# Mutations in a nanobody against pyridoxamine 5'-phosphate oxidase

The target is a bacterial protein annotated as pyridoxamine 5'-phosphate oxidase.

Target sequence: MAKLTDAIKDLILNPVKEGAWTAQLGWIATVREDGAPNIGPKRSCRIYDDATLIWNENTAGEIMKDIERGSKVAIAFANWDKLDGYRFVGTAEVHKEGKYYDEAVEWAKGKMGAPKAAIVFHIEEVYTLKSGPNAGKRID

The site spans helices, a strand and loops, mixing charged residues such as D10, R43 and K111 with hydrophobic ones such as L13, I47 and W107.

The binder is a 114-residue nanobody, numbered sequentially rather than by an antibody scheme.

Starting sequence: QVQLVETGGGLVQPGGSLRLSCTASGFTFSHYLVTWYRQAPGKQRELVAVIQVNVDYTNYTDSVRGRFTISRDNTKNMVYLQMNSLKPEDTAVYYCNVWDSNSWGQGTQVTVSS

In silico complex, binder last:
């Protein structure tokens, strides 16, 4: 079972010494019905627990539709200044009620509008994107 | 709206200790990255310590590692910054915040001088 390490949490959470705190932007990739790739950023993509990422769906657009059809999902976080990043592969599910949805509603308070759904992503594979000889290798 | 209040600042001698408290209304700390920042006169606000309890994550800027401890009291929805072995360069206004919030409190002044 793939789990988030402290190093991965540091990259995603992006603690910086100076300036305003800025979380790493998560990029979500799915497969369309015709087999072509689809990709988009999700500002709310974040750590739910050691094996799970979550994001808010406010528009319920094409990424969500691909997931509802059963698309496999990849998620990447990358930091240009550190030349470092991670790619995750796994499955996702849509929640319009229940504990995950309630979490998404709570998270949105004071930040953005109420979500139409929460998407829960289960981490199955982890790849390093750190520049160097191991770039792109599986590390779980 | 998220409202954040910092308390516990004061004047202390070098080598002394203070414990700062951060309280919030409108949300529960456990699923948020909570940060302590500080700002000395004429400097940018800088990160001091972070905690996200639900993923067992803490981190510190290098200059305070080993001296400061960030923690949370689940029963009181409070986050603390225990500051030990204080130095004059720790003098600043200290702020707590939650990730992605545009709301800042007034902060609490910490002054370390002999």
């Amino acid at each position: 079972m793939a789990k988030l390490t402290d190093a991965i949490k540091d990259l995603i959470l992006n603690p910086v010494k100076e300036g305003a705190w800025t979380a790493q932007l998560g990029w979500i990739a799915t497969v369309r019905e015709d087999g072509a790739p689809n990709i988009g950023p999700k500002r709310s993509c974040r750590i739910y627990d050691d094996a799970t990422l979550i994001w808010n769906e406010n528009t319920a657009g094409e990424i969500m539709k691909d997931i509802e059809r059963g698309s496999k999902v990849a998620i990447a976080f990358a930091n240009w200044d550190k030349l470092d990043g991670y790619r995750f592969v796994g499955t996702a599910e849509v929640h319009k009620e229940g504990k995950y949805y309630d979490e998404a509603v709570e998270w949105a308070k004071g930040k953005m509008g109420a979500p139409k759904a929460a998407i829960v992503f289960h981490i199955e594979e982890v790849y390093t994107l750190k520049s160097g000889p191991n770039a792109g290798k599986r590390i779980d | 709206q998220v409202q954040l209040v910092e308390t516990g600042g004061g004047l202390v001698q070098p080598g002394g200790s203070l414990r700062l408290s951060c309280t919030a209304s409108g949300f529960t700390f456990s699923h948020y990255l909570v940060t302590w920042y500080r700002q000395a006169p004429g400097k940018q606000r800088e990160l001091v310590a972070v905690i996200q309890v639900n993923v067992d994550y803490t981190n510190y800027t290098d200059s305070v590692r080993g001296r400061f401890t960030i923690s949370r009291d689940n029963t009181k929805n409070m986050v603390y910054l225990q500051m030990n072995s204080l130095k004059p360069e720790d003098t600043a206004v200290y702020y707590c915040n939650v990730w992605d919030s545009n709301s800042w409190g007034q902060g609490t002044q910490v002054t370390v001088s002999s």

All structures and mutational effects described here are computed, not measured. The starting design has no reliably predicted position on the target.

## Trial 1: N54->V/W99->I

In silico, the affinity of N54->V/W99->I declines relative to the starting design. The mutations put branched aliphatic side chains in CDR2 and CDR3. Neither design is placed reliably, so contacts cannot explain the decline, and both mutations are dropped.

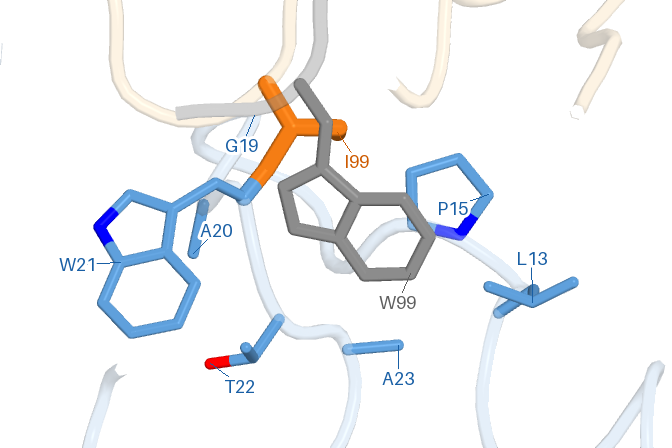
W99->I, with the old side chain in gray, the new one in orange, and target residues including L13, P15 and W21 in blue. The close-ups each come from a single predicted structure, whose polar contacts are dashed; some don't hold up in repeat predictions, and the text doesn't count them.

## Trial 2: Y57->K

The prediction for Y57->K is poorer binding. A flexible cation replaces an aromatic ring in CDR2, and the nanobody still finds no defined orientation. The starting design stays.

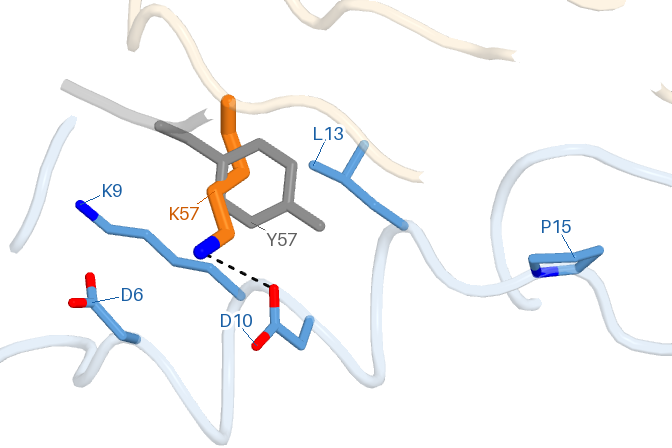
Y57->K with target residues D6, K9, D10 and L13.

## Trial 3: T28->G

The T28->G variant's modelled grip is about as tight as before. The CDR1 glycine makes no consistent contact with the target, which fits a neutral result. It is not kept.

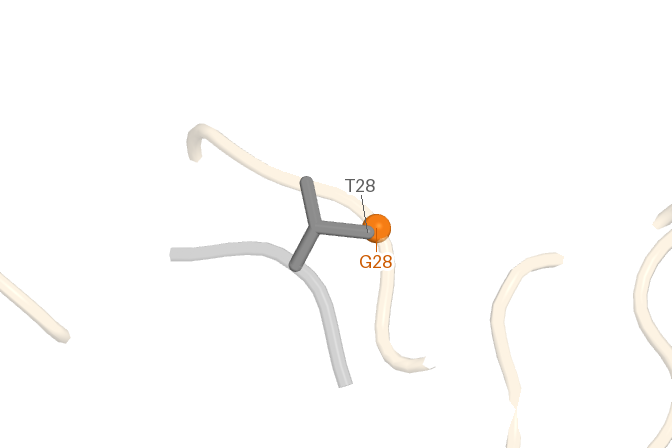
T28->G, with no target residue near enough to draw.

## Trial 4: L33->I/Y57->H/S101->N

Introduced into the starting design, L33->I/Y57->H/S101->N is a large improvement for predicted binding. A defined interface emerges. In CDR1, I33 rests against target L13 and W107. In CDR2, H57 lies along target D6, K9 and L13 and hydrogen-bonds to D10, while N101 in CDR3 meets target K111.

Isoleucine plausibly suits the hydrophobic patch, and histidine offers a polar ring to an acidic neighbourhood, but their contributions cannot be separated. All three mutations are carried forward.

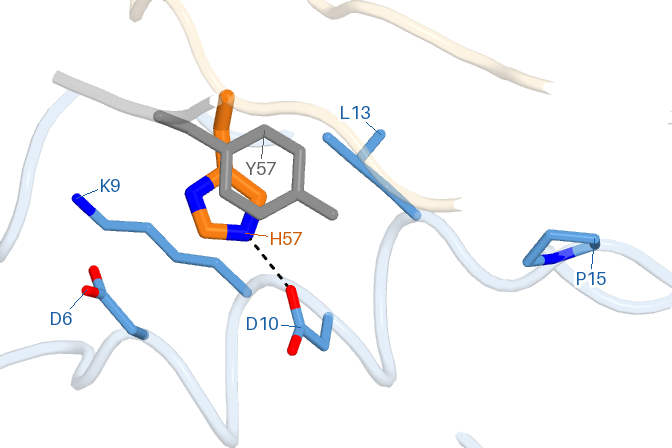
Y57->H with target residues D6, K9, D10 and L13.

## Trial 5: Y32->F/T58->P/N101->D

Computed affinity for Y32->F/T58->P/N101->D falls far below that of the best design so far, and the binding mode becomes uncertain. Binder Y32 had hydrogen-bonded to the backbone of target E106 and K109, presumably through the hydroxyl that phenylalanine lacks. Proline may strain CDR2 where T58 only grazed target D10, and aspartate adds charge where N101 met target K111. Any of these could be responsible, and none is kept.

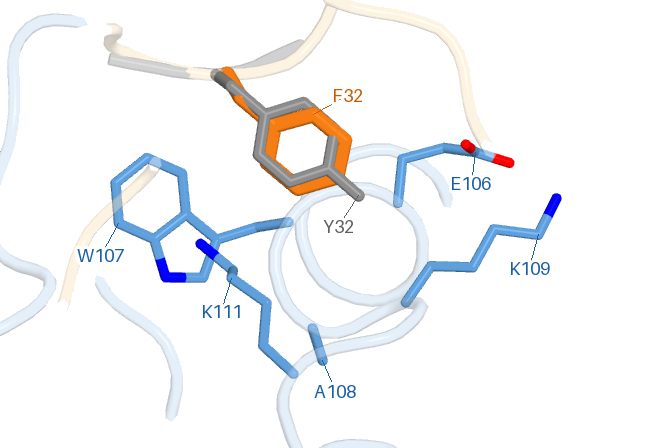
Y32->F, overlaid on the earlier design's pose, with target E106, W107, K109 and K111.

## Trial 6: D100->T

For D100->T, the prediction is much poorer binding. In CDR3, D100 had formed a salt bridge with target R43 and leaned on M112. Neutral threonine cannot replace that charge pair, and the variant has no settled placement, suggesting that the bridge anchors the loop. Aspartate stays.

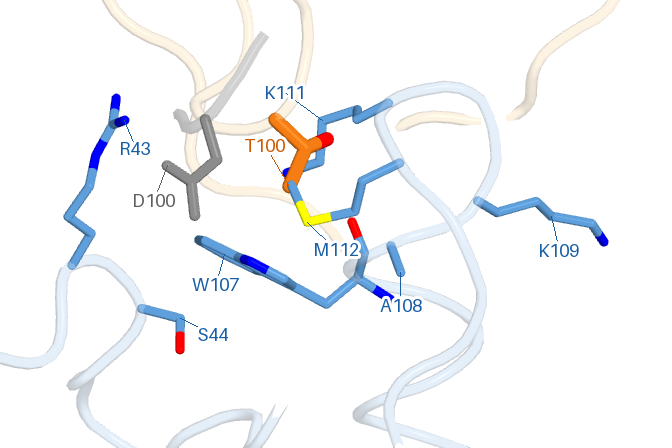
D100->T, overlaid on the earlier design's pose, with target R43, K111 and M112.

## Trial 7: N59->I/N101->R

The N59->I/N101->R variant's predicted grip is far looser. In CDR2, I59 touches target D10, L13 and P15 but forfeits asparagine's hydrogen bonds to the D10 and L13 backbone. Binder R101 loses steady contact with target K111, perhaps through charge repulsion.

Elsewhere the interface shifts, gaining contacts with target R46, Y48 and D49 while binder V2, H31 and I33 release target G110, E106 and W107, respectively. The pair is discarded.

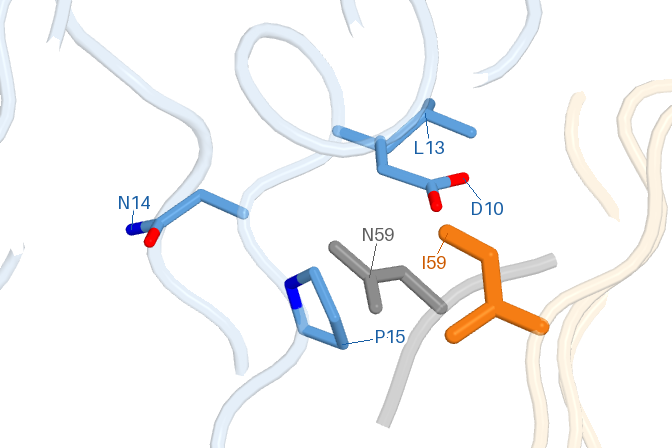
N59->I with target residues D10, L13, N14 and P15.

## Trial 8: Y32->V/D100->E

In this binder, Y32->V/D100->E is a large setback for modelled binding. No dependable complex forms. Valine cannot reproduce tyrosine's hydrogen bonds to the target backbone, and glutamate, though still acidic, may be too long for the bridge to target R43. Neither effect is isolated, and both mutations are dropped.

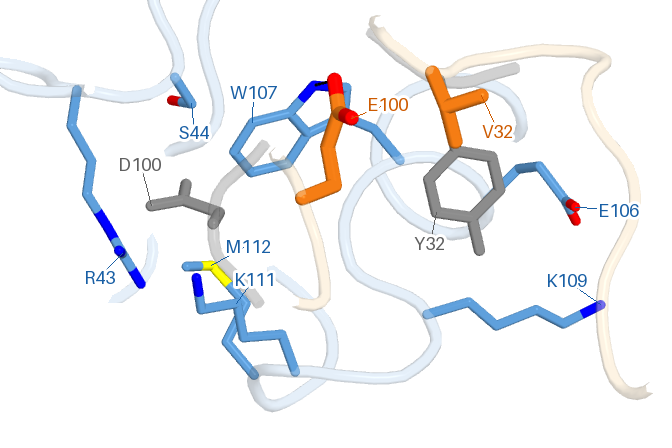
Y32->V/D100->E with target residues including R43, E106, K109 and M112.

## Trial 9: Y32->L/Q52->W

In silico, affinity drops sharply with Y32->L/Q52->W, and the placement becomes unreliable. In CDR2, Q52 had nestled against target L13 and I47 and hydrogen-bonded to the I47 backbone. Tryptophan may be too bulky there, while leucine removes the ring and hydroxyl of binder Y32. Neither is retained.

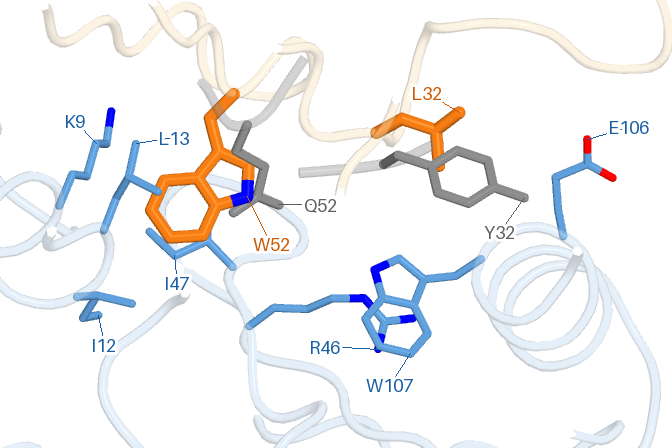
Y32->L/Q52->W with target residues including L13, I47, E106 and W107.

## Trial 10: Q52->T/N59->V/V98->S

The computed result for Q52->T/N59->V/V98->S is much poorer binding, without a well-defined complex. Both CDR2 amides had hydrogen-bonded to the target backbone, whereas V98 in CDR3 only brushed target K111. Losing the amides is a plausible cause, though not an isolated one. The set is rejected.

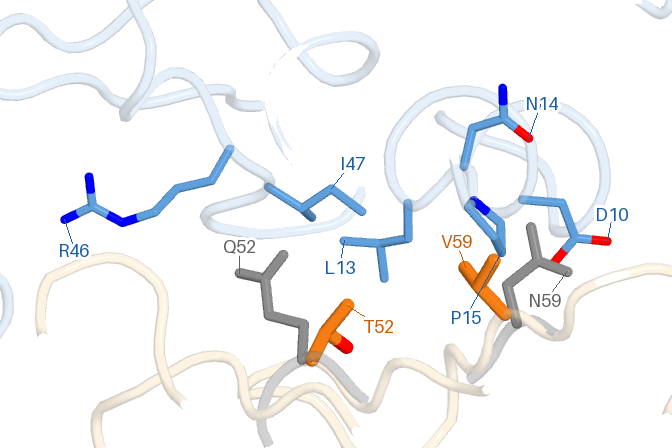
Q52->T/N59->V, overlaid on the earlier design's pose, with target D10, L13, P15 and I47.

## Trial 11: W99->Y

The W99->Y variant's modelled grip is tighter than before. In CDR3, tyrosine preserves tryptophan's contacts with target Q24 and W107 and its hydrogen bonds with the R43 backbone and K111, but no longer reaches L13.

Binder V98 now presses on target K111, and framework R45 gains a backbone hydrogen bond with target G19 as framework V2 loses one with target G110. The smaller ring may let the loop seat better. Y99 is carried forward.

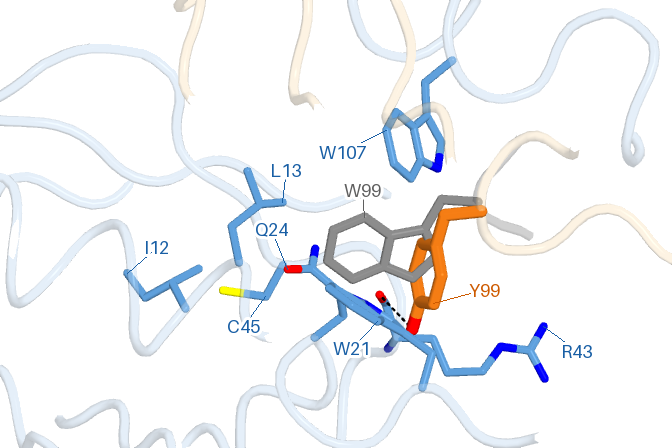
W99->Y with target residues including L13, Q24, R43 and W107.

## Trial 12: H57->E

Introduced here, H57->E is a major setback for predicted binding. The variant has no stable orientation. Histidine had hydrogen-bonded to target D10 beside D6, and both aspartates probably repel glutamate. Charge alone seems insufficient, however, since lysine did not help the starting design. Histidine stays.

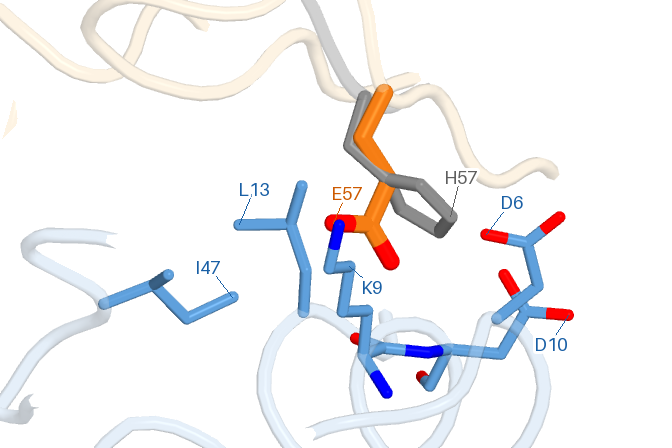
H57->E, overlaid on the earlier design's pose, with target D6, K9, D10 and L13.

## Trial 13: Q52->N/Y99->H/N101->S

Computed affinity declines steeply for Q52->N/Y99->H/N101->S, and the complex is no longer well defined. Each side chain stays polar but shrinks, so binder positions 52, 99 and 101 may fall short of target I47, W107 and K111, respectively. The individual costs are unknown, and none is kept.

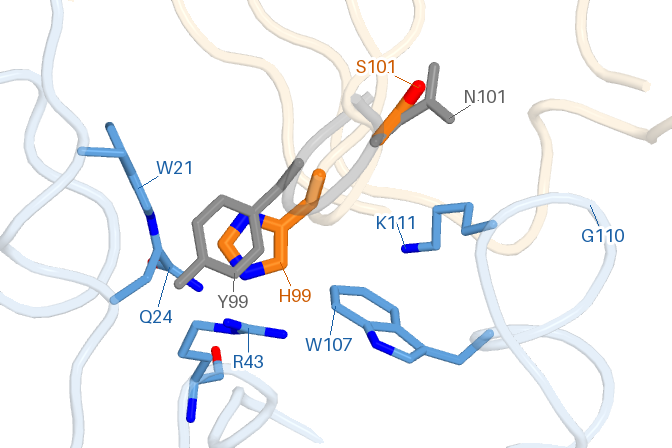
Y99->H/N101->S, overlaid on the earlier design's pose, with target Q24, R43, W107 and K111.

## Trial 14: Y32->G/V55->I

The prediction for Y32->G/V55->I is greatly improved binding. Glycine gives up tyrosine's packing and its hydrogen bonds to the target E106 and K109 backbone, and only skims W107. However, binder F27 now rests on target W107, and V2 regains its bond with target G110 as binder R45 loses its bond with G19. In CDR2, I55 contacts target I47, as valine did.

Glycine may give CDR1 room or flexibility that phenylalanine, valine and leucine do not, or the larger I55 may cover its hydrophobic partner better. Neither mutation is tested alone, and both are carried forward.

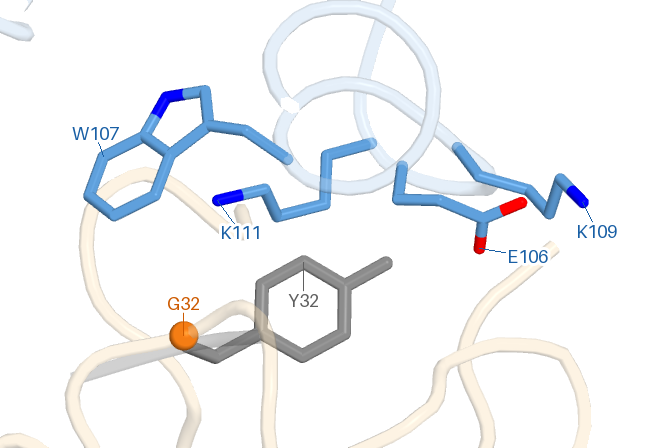
Y32->G with target residues E106, W107, K109 and K111.

## Trial 15: V98->L/Y99->H

The V98->L/Y99->H variant's expected grip is far looser. Binder L98 engages target K111 more fully, and H99 meets target A23 and still bonds to R43. Yet tyrosine's contacts with target W21 and W107 and its bond to K111 disappear. Binder F27 also leaves W107, and V2 leaves G110. Histidine may be too small to span these tryptophans, although leucine could also displace the loop. Both mutations are dropped.

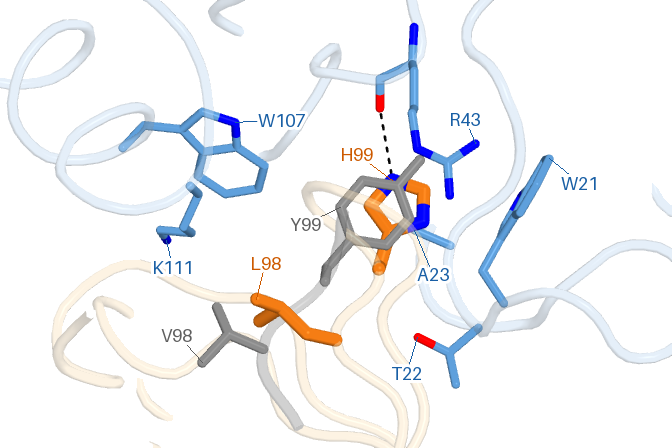
V98->L/Y99->H with target residues including W21, R43, W107 and K111.

## Trial 16: H57->Y/N101->Q

Added to the best design so far, H57->Y/N101->Q is a setback for predicted binding. Binder Y57 retains histidine's partners and adds a hydrogen bond to the target D6 backbone, while Q101 still touches target K111. The contacts do not explain the decline, and the pair is not kept.

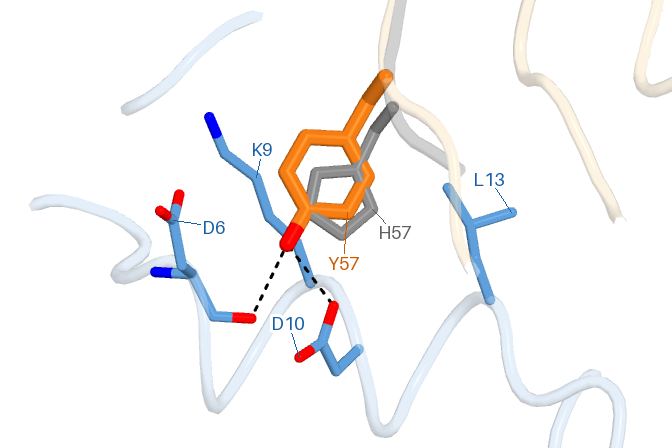
H57->Y with target residues D6, K9, D10 and L13.

## Final design: Y32->G/L33->I/V55->I/Y57->H/W99->Y/S101->N

The best design overall comes from trial 14. It has a confidently modelled interface and far better predicted binding than the start.

Final sequence: QVQLVETGGGLVQPGGSLRLSCTASGFTFSHGIVTWYRQAPGKQRELVAVIQVNIDHTNYTDSVRGRFTISRDNTKNMVYLQMNSLKPEDTAVYYCNVYDNNSWGQGTQVTVSS

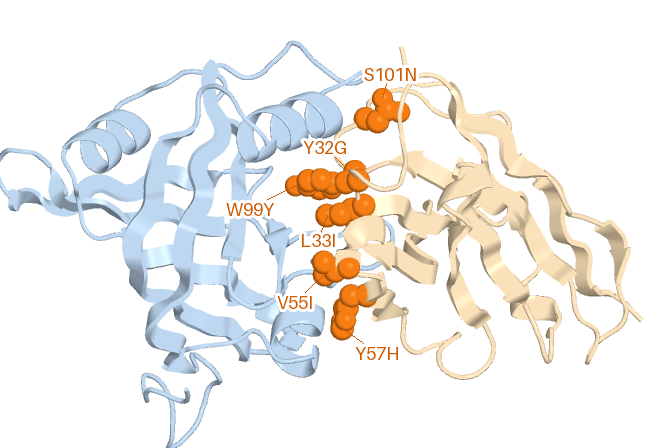
The final complex, with the target in pale blue, the binder in pale orange and side chains that differ from the start as orange spheres.

## What this target wants from a binder

The predictions favor hydrophobic cover for target L13, W107 and I47, supplied by binder F27, I33, V50 and I55. At binder position 99 they prefer tyrosine, which reaches target W21, R43 and W107, over tryptophan. Glycine at 32 is favored together with isoleucine at 55.

Around this core they favor precisely sized polar groups. Single mutations support binder D100, paired with target R43, and H57, bonded to target D10. Evidence for amides at binder 52 and 59, which bond to the target backbone, and for asparagine at 101 comes only from combined mutations.

The predictions argue against an acid at binder 57 and against losing the carboxylate at 100. Less certainly, they disfavor resizing Q52 or D100, a hydrophobic residue at 59, histidine at 99 and a charged residue at 101.